# Side-chain swaps in a minibinder against a universal stress family protein

The target is a universal stress family protein from Rhodobacterales, possibly a single domain of it, and the binder is a 68-residue minibinder.

Target sequence: MYKNILVPITFDETRDSKTALEIAHAISEDGAKITALHVVEEIPSYVAQYLPEGQMAHNVQDIEATLAEKIKDEVGVDVVVIEGHAGHTIVDYAAKNGVDCIVVASHRPGFQDYFLGSTAARVVRHAPCSVHVVR

Starting design: SQEEKEAEAREAEKIVKLALKIIKEGDAEELKSIIPELKSARAKAVQPEFKSVFKWLIKRAEIALARQ

The two are predicted to dock like this:
Amino acid sequence: MYKNILVPITFDETRDSKTALEIAHAISEDGAKITALHVVEEIPSYVAQYLPEGQMAHNVQDIEATLAEKIKDEVGVDVVVIEGHAGHTIVDYAAKNGVDCIVVASHRPGFQDYFLGSTAARVVRHAPCSVHVVR
Amino acid sequence: SQEEKEAEAREAEKIVKLALKIIKEGDAEELKSIIPELKSARAKAVQPEFKSVFKWLIKRAEIALARQ
């Protein structure tokens, strides 16, 4: 059983995120820390030229609030939002925060999958801990 | 052609400015209206840079709508 579980989540695959959180609870010890991490992709350079200074920080706060509302029924789950490259940020967070398991979604069930999603593939290759891949 | 790329860039600029304004200040109806327009723009975009731009904008508009 795991004591410190990281669950990468997204807005556009809510079913996969809920399933991953359920698995995280199922494999956790009593009193385990479960962190729902969303990585916000960096703003394209072309778009940045049209934004007022500080807009990036406000967007992160808005994303955190939205995610907290969407998972408000998940007791004992902390929400963290970080801007960066998804796979790199997940692996780096796990290393720096003593994560002992990452629960990550793969592609949608039912596809002919000879590809693992690029985020999941990077996490599996580089994680400093156990990785549970949800299919 | 170069002329087509320049026309794409001019159209993209208009859509980006409108989308950013709606994401910042728009109500639910404006957000619901711009999301399909951004999806259409992404599908029509020829240059990979603009496909990435519209993908990012769609995500941000969806987040803004969820907060309404």

Every structure and every effect on binding here is a model's prediction, not a measurement.

The starting design meets the target with helices 1 and 3. From helix 1, binder E13, V16, K17 and L20 gather around target Y50, with V16 also reaching target Y46 and L20 reaching target V47 and L51. From helix 3, binder F50 and V53 lie against target Y46, and W56 rests on target I43, P44 and V47. Farther along, binder K59 and R67 form salt bridges with target D12 and D62, respectively, while binder I63 meets target F11 and the target's own I63.

Each mutant is built on and compared with the parent sequence, the best design at that point. Swaps are always in the binder.

## 1. R60->F and R67->A

In helix 3, R60 grazes target V40, E41, N59 and I63, while R67 pairs with target D62 and leans on T66. The double mutant is a poorer predicted binder and is set aside. It has no reliable modelled pose, and this result alone cannot separate the two swaps.

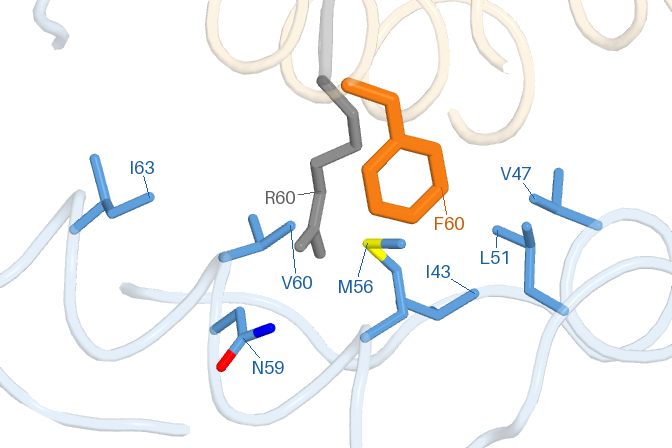
R60->F near target I43, V47, N59 and I63, with the old side chain in gray, the new one in orange and target residues in blue. Dashes in these pictures mark polar contacts in a single prediction; a bond that most other predictions lack is treated as absent in the text.

## 2. W56->Y

Binder W56, in helix 3, covers target I43, P44 and V47 and hydrogen-bonds to the backbone of target E41. With tyrosine, the design is predicted to bind more weakly, so W56 stays. The mutant's placement is uncertain, but a smaller ring probably cannot supply both the indole's nonpolar coverage and its hydrogen-bond geometry.

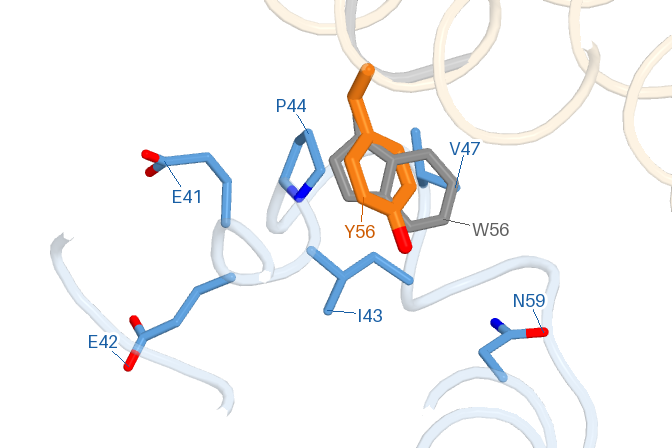
W56->Y, laid onto the parent's pose, with target E41, I43, P44 and V47.

## 3. K17->W

K17 in helix 1 lies against target Y50. Tryptophan here is expected to hurt, and it is not kept. No dependable pose emerges; the bulky, rigid ring may fit badly where a flexible lysine can bend aside.

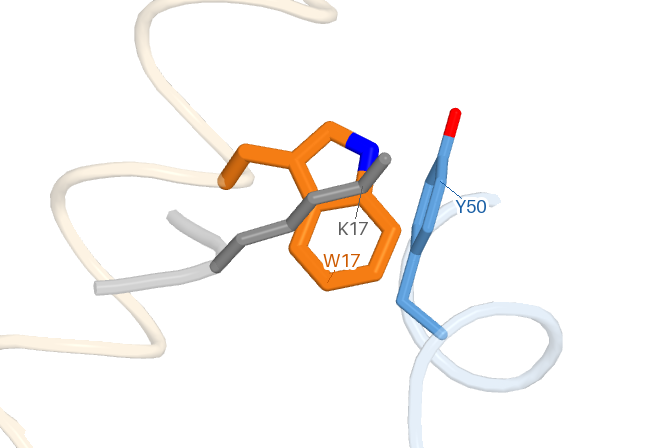
K17->W beside target Y50.

## 4. K24->V

K24, farther along helix 1, makes no consistent contact with the target. Predicted binding is about the same with valine, and the parent sequence stands. V24 does reach target Q55, but this small contact apparently adds little.

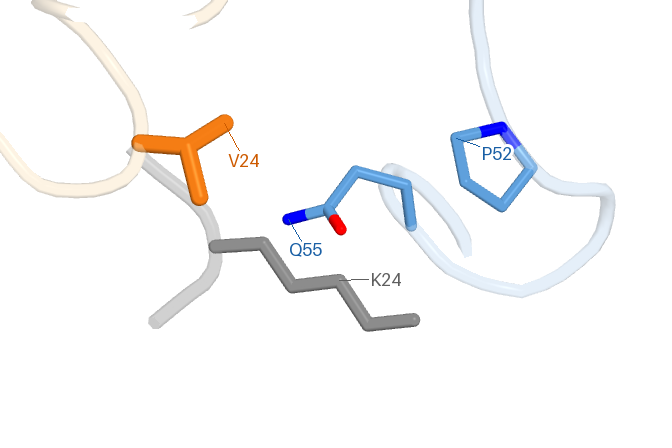
K24->V with target P52 and Q55.

## 5. F50->L

Binder F50 in helix 3 sits against target Y46. Leucine makes a poorer predicted binder and is dropped. The complex cannot be modelled with confidence, but since leucine is also nonpolar, the loss suggests that the ring's size or flat face matters.

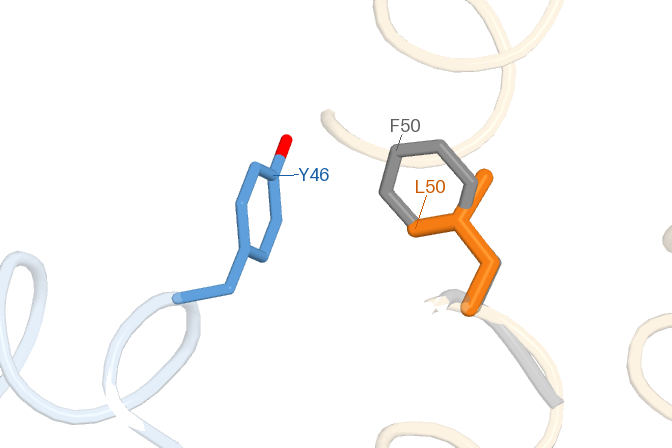
F50->L, laid onto the parent's pose, beside target Y46.

## 6. R67->A

Near the end of helix 3, R67 holds target D62 through a salt bridge and a backbone hydrogen bond, and also contacts target T66. The alanine mutant is predicted to bind more tightly and becomes the parent sequence.

A67 only brushes target T66. Elsewhere, binder K59 gains a salt bridge with target E41, and binder E62 comes close to the like-charged target D12. Releasing the arginine may let the helix settle differently, though these mixed changes do not clearly explain the gain. The result points to R60->F as the harmful swap in mutant 1.

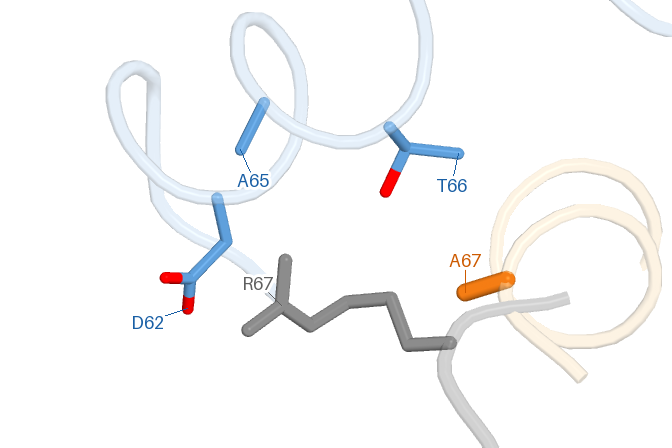
R67->A with target D62, A65 and T66.

## 7. A12->F and K55->Y

Both positions are marginal to the interface: A12 in helix 1 just reaches target Y46, and K55 in helix 3 just reaches target E41. Together the swaps are expected to hurt badly, and neither is carried forward. There is no trustworthy pose to inspect, but either new ring could crowd the edge of the site.

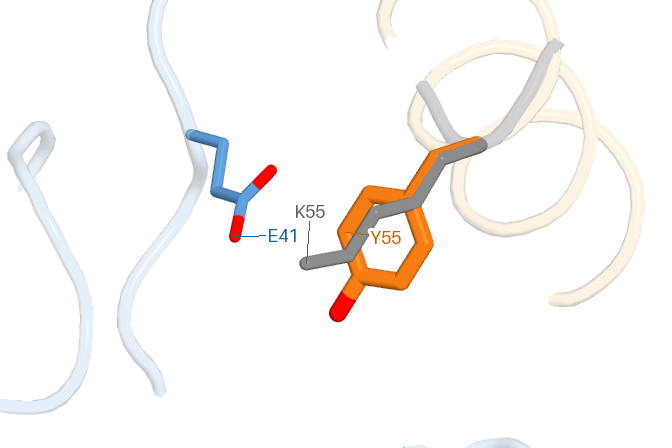
K55->Y, laid onto the parent's pose, near target E41.

## 8. E49->L and A66->Y

At opposite ends of helix 3, the parent's E49 contacts target Y46 and its A66 contacts target F11. Predicted binding weakens, so the parent sequence is retained. The model finds no convincing placement. Lost charge at 49 or added bulk at 66 could be responsible.

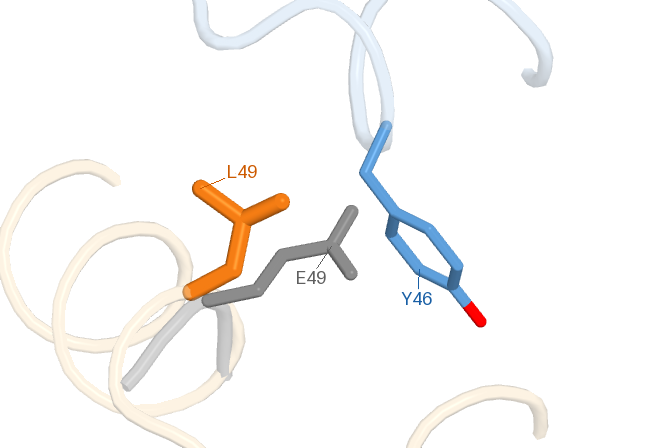
E49->L, laid onto the parent's pose, next to target Y46.

## 9. E13->A and K59->M

E13 in helix 1 rests on target Y50, and K59 in helix 3 forms the salt bridge with target E41. This mutant is a much poorer predicted binder and is discarded. Its pose is unresolved. Alanine shortens the reach toward Y50 and methionine cannot form an ion pair, so either could contribute.

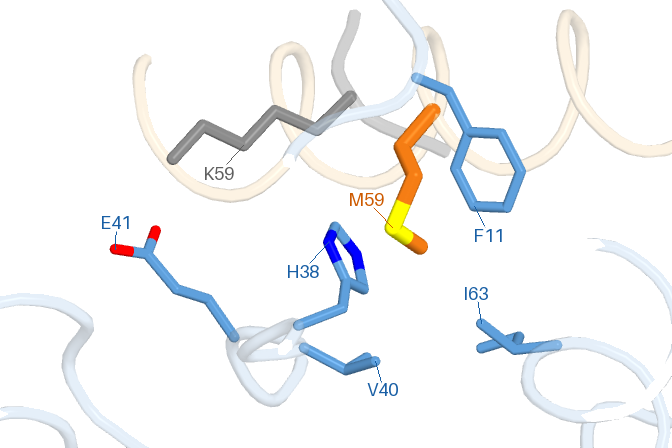
K59->M among target F11, H38, V40, E41 and I63.

## 10. F50->K

Lysine replaces the helix 3 phenylalanine that lies on target Y46. The design is predicted to bind far more weakly, and F50 remains. Although no reliable complex is available, the leucine and lysine results together suggest that Y46 favors an aromatic neighbor here, with charge perhaps an added penalty.

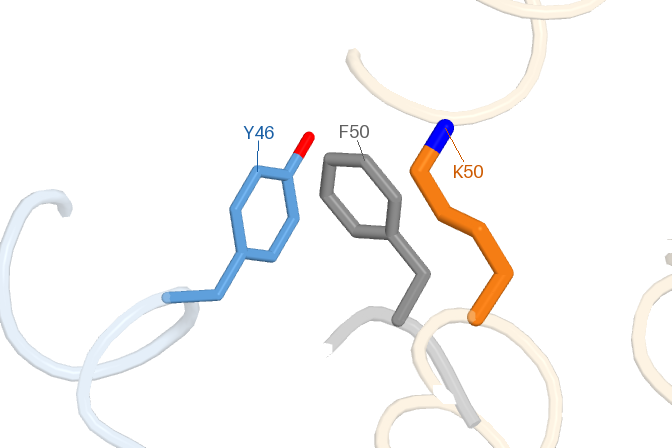
F50->K beside target Y46.

## 11. R60->Q

In the current parent, R60 of helix 3 lightly touches target V40, E41, A57 and H58. Glutamine is expected to hurt, so arginine is kept. Q60 has no lasting target contact, and the bridge from binder K59 to target E41 disappears. Since phenylalanine also appears unfavorable, arginine's length and positive charge may suit this acidic neighborhood.

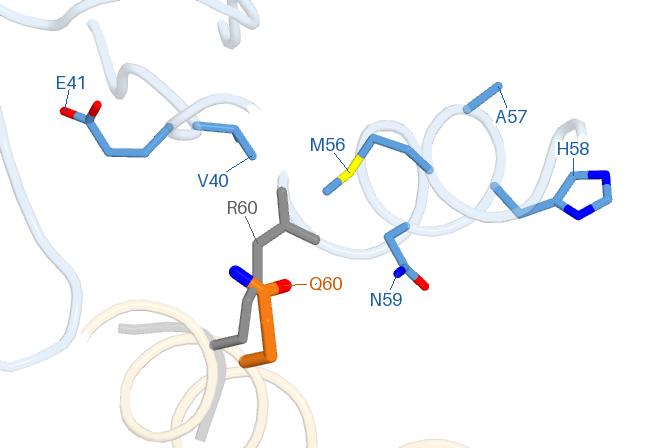
R60->Q with target V40, E41, A57 and H58.

## 12. E13->G

This swap removes the helix 1 side chain at 13, which lies against target Y50. The result is a far poorer predicted binder, leaving the parent sequence unchanged. The model cannot place it reliably. Glycine may loosen the helix, and lost packing against Y50 would fit both this mutant and the alanine in mutant 9.

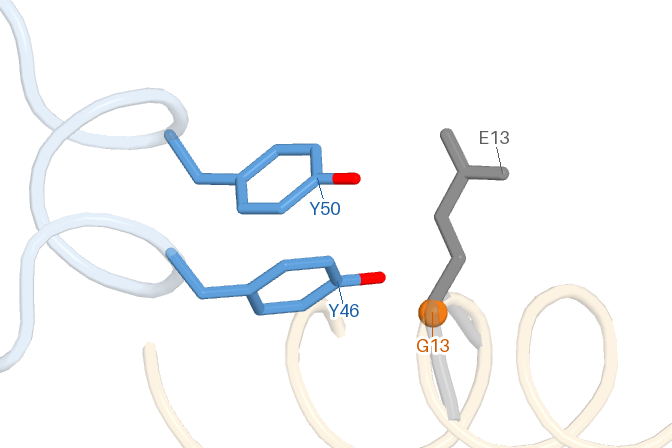
E13->G, laid onto the parent's pose, with target Y46 and Y50.

## 13. K17->H and K55->I

K17 in helix 1 flanks target Y50, while K55 in helix 3 skims target E41. Predicted binding falls sharply, and both lysines stay. Without a credible pose, the cause remains open. Rings at 17 and replacements at 55 have each appeared in an earlier unfavorable mutant, but K55 has not been changed alone.

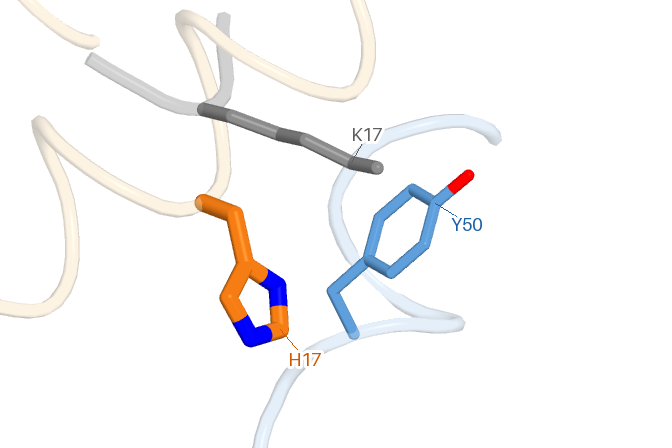
K17->H beside target Y50.

## 14. K24->F and V53->S

K24 in helix 1 now grazes target Q55, and V53 in helix 3 sits on target Y46 and V47. The pair gives a better predicted binder, which becomes the parent sequence.

F24 lies across target L51, Q55 and N59, while S53 makes only faint contact with target P44, Y46 and V47. Binder V16 and L57 now meet target V47, binder R60 hydrogen-bonds to target N59, and binder E62 is no longer close to target D12. Phenylalanine may cover surface that valine could not in mutant 4, and the smaller serine may let its neighbors approach V47. Neither swap can be credited alone.

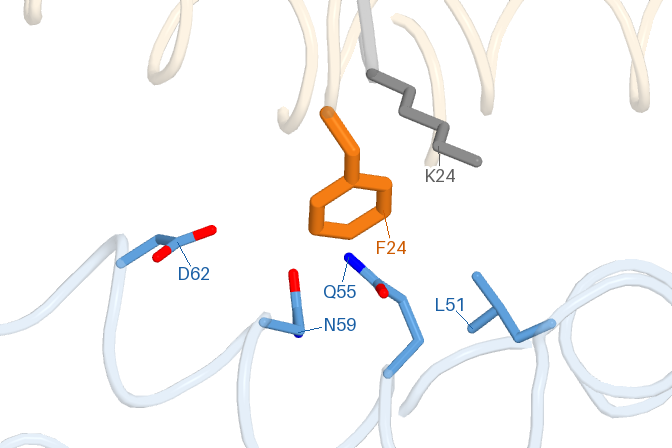
K24->F with target L51, Q55, N59 and D62.

## 15. L20->K

L20 in helix 1 nestles against target V47, Y50 and L51. With lysine, the design is predicted to bind more weakly, so leucine stays. K20 keeps target Y50 and L51 but loses V47. Binder V16 also loses V47, and binder F24 loses target N59. A charged, unbranched chain probably fills this nonpolar patch less well.

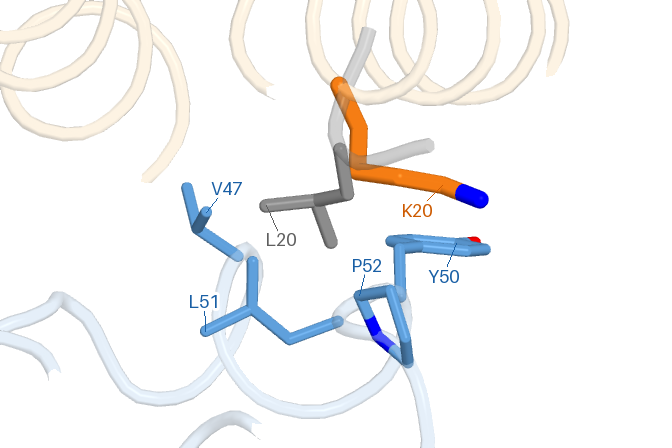
L20->K among target V47, Y50, L51 and P52.

## 16. K17->D

Aspartate reverses the charge of the helix 1 lysine that borders target Y50. Predicted binding is essentially unchanged, and the swap is not adopted. D17 makes no regular target contact, and binder K59 loses its bridge to target E41. Neither interaction seems essential in this parent, so the earlier results at 17 may reflect trouble with rings more than a need for lysine.

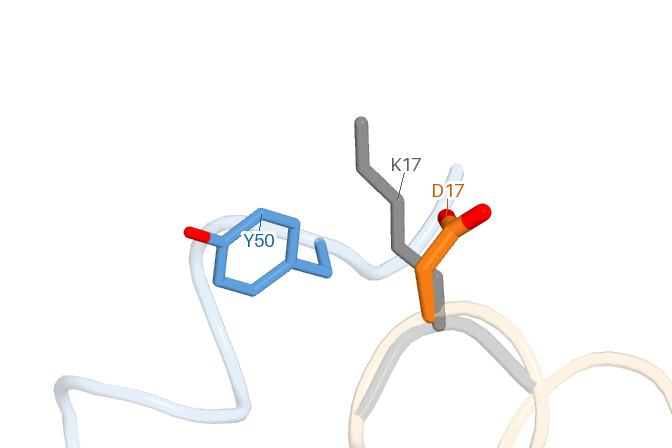
K17->D near target Y50.

## 17. E62->Y

Binder E62 in helix 3 has no stable target contact in the parent. The tyrosine mutant is predicted to bind far more tightly and takes over as the parent sequence.

Y62 lies against target F11 and D12, and binder A66 regains contact with F11. In exchange, binder F24 loses target N59, and binder R60 loses a salt bridge with target D62 and its contact with target I63. The likely benefit is an aromatic partner for F11, along with the removal of a negative charge from the vicinity of D12.

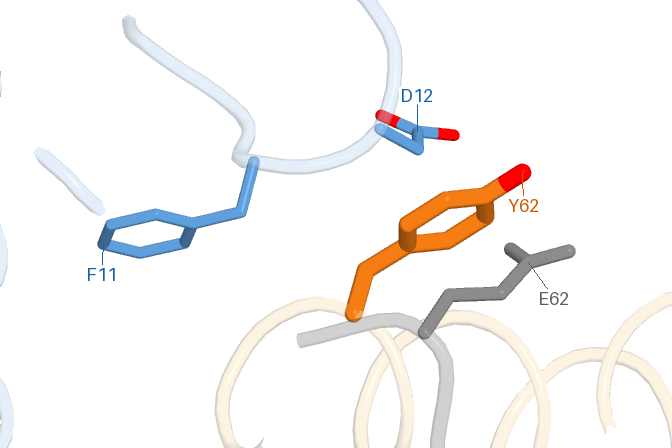
E62->Y with target F11 and D12.

## The best design

Mutant 17 is the best of the series and a far better predicted binder than the starting design. It carries K24->F, V53->S, E62->Y and R67->A, and its interface is modelled with confidence.

Final design: SQEEKEAEAREAEKIVKLALKIIFEGDAEELKSIIPELKSARAKAVQPEFKSSFKWLIKRAYIALAAQ

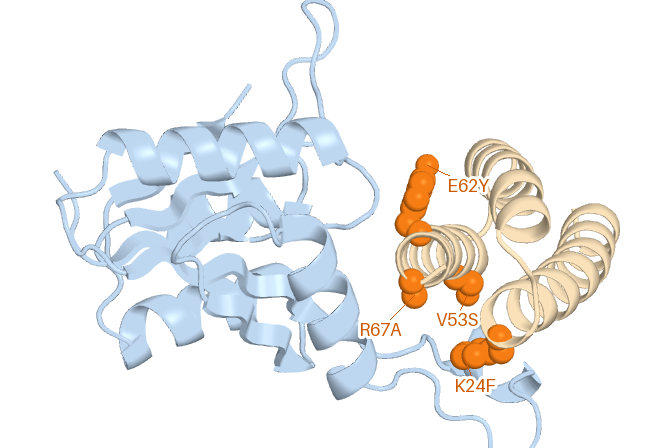
The whole final complex, with the target in pale blue, the binder in pale orange and side chains that differ from the start as orange spheres.

## What this target wants from a binder

The predictions favor nonpolar cover over the target's helical patch of Y46, V47 and Y50 and the adjoining L51. Binder V16, L20 and L57 supply it, supported by an aromatic ring at 50 and a side chain at 13 long enough to reach target Y50. Tryptophan is preferred over tyrosine at binder 56, where it spans target E41 to P44 and, in the final model, hydrogen-bonds to the backbone of E41 and E42.

Around that core, the predictions favor tyrosine at binder 62, joining binder I63 and A66 on target F11. They also favor alanine at 67 and arginine at 60, which ends up hydrogen-bonded to the backbone of target A57. Phenylalanine at 24, over target L51, Q55 and A57, is favored as a pair with serine at 53.

The models argue against lysine at binder 20 or 50, leucine at 50, glycine at 13 and tryptophan at 17. Larger residues at 12 and 66 and replacements at 49, 55 and 59 are suspect too, though only from paired swaps. Salt bridges are a weak guide to predicted binding here, since several are lost with no net cost.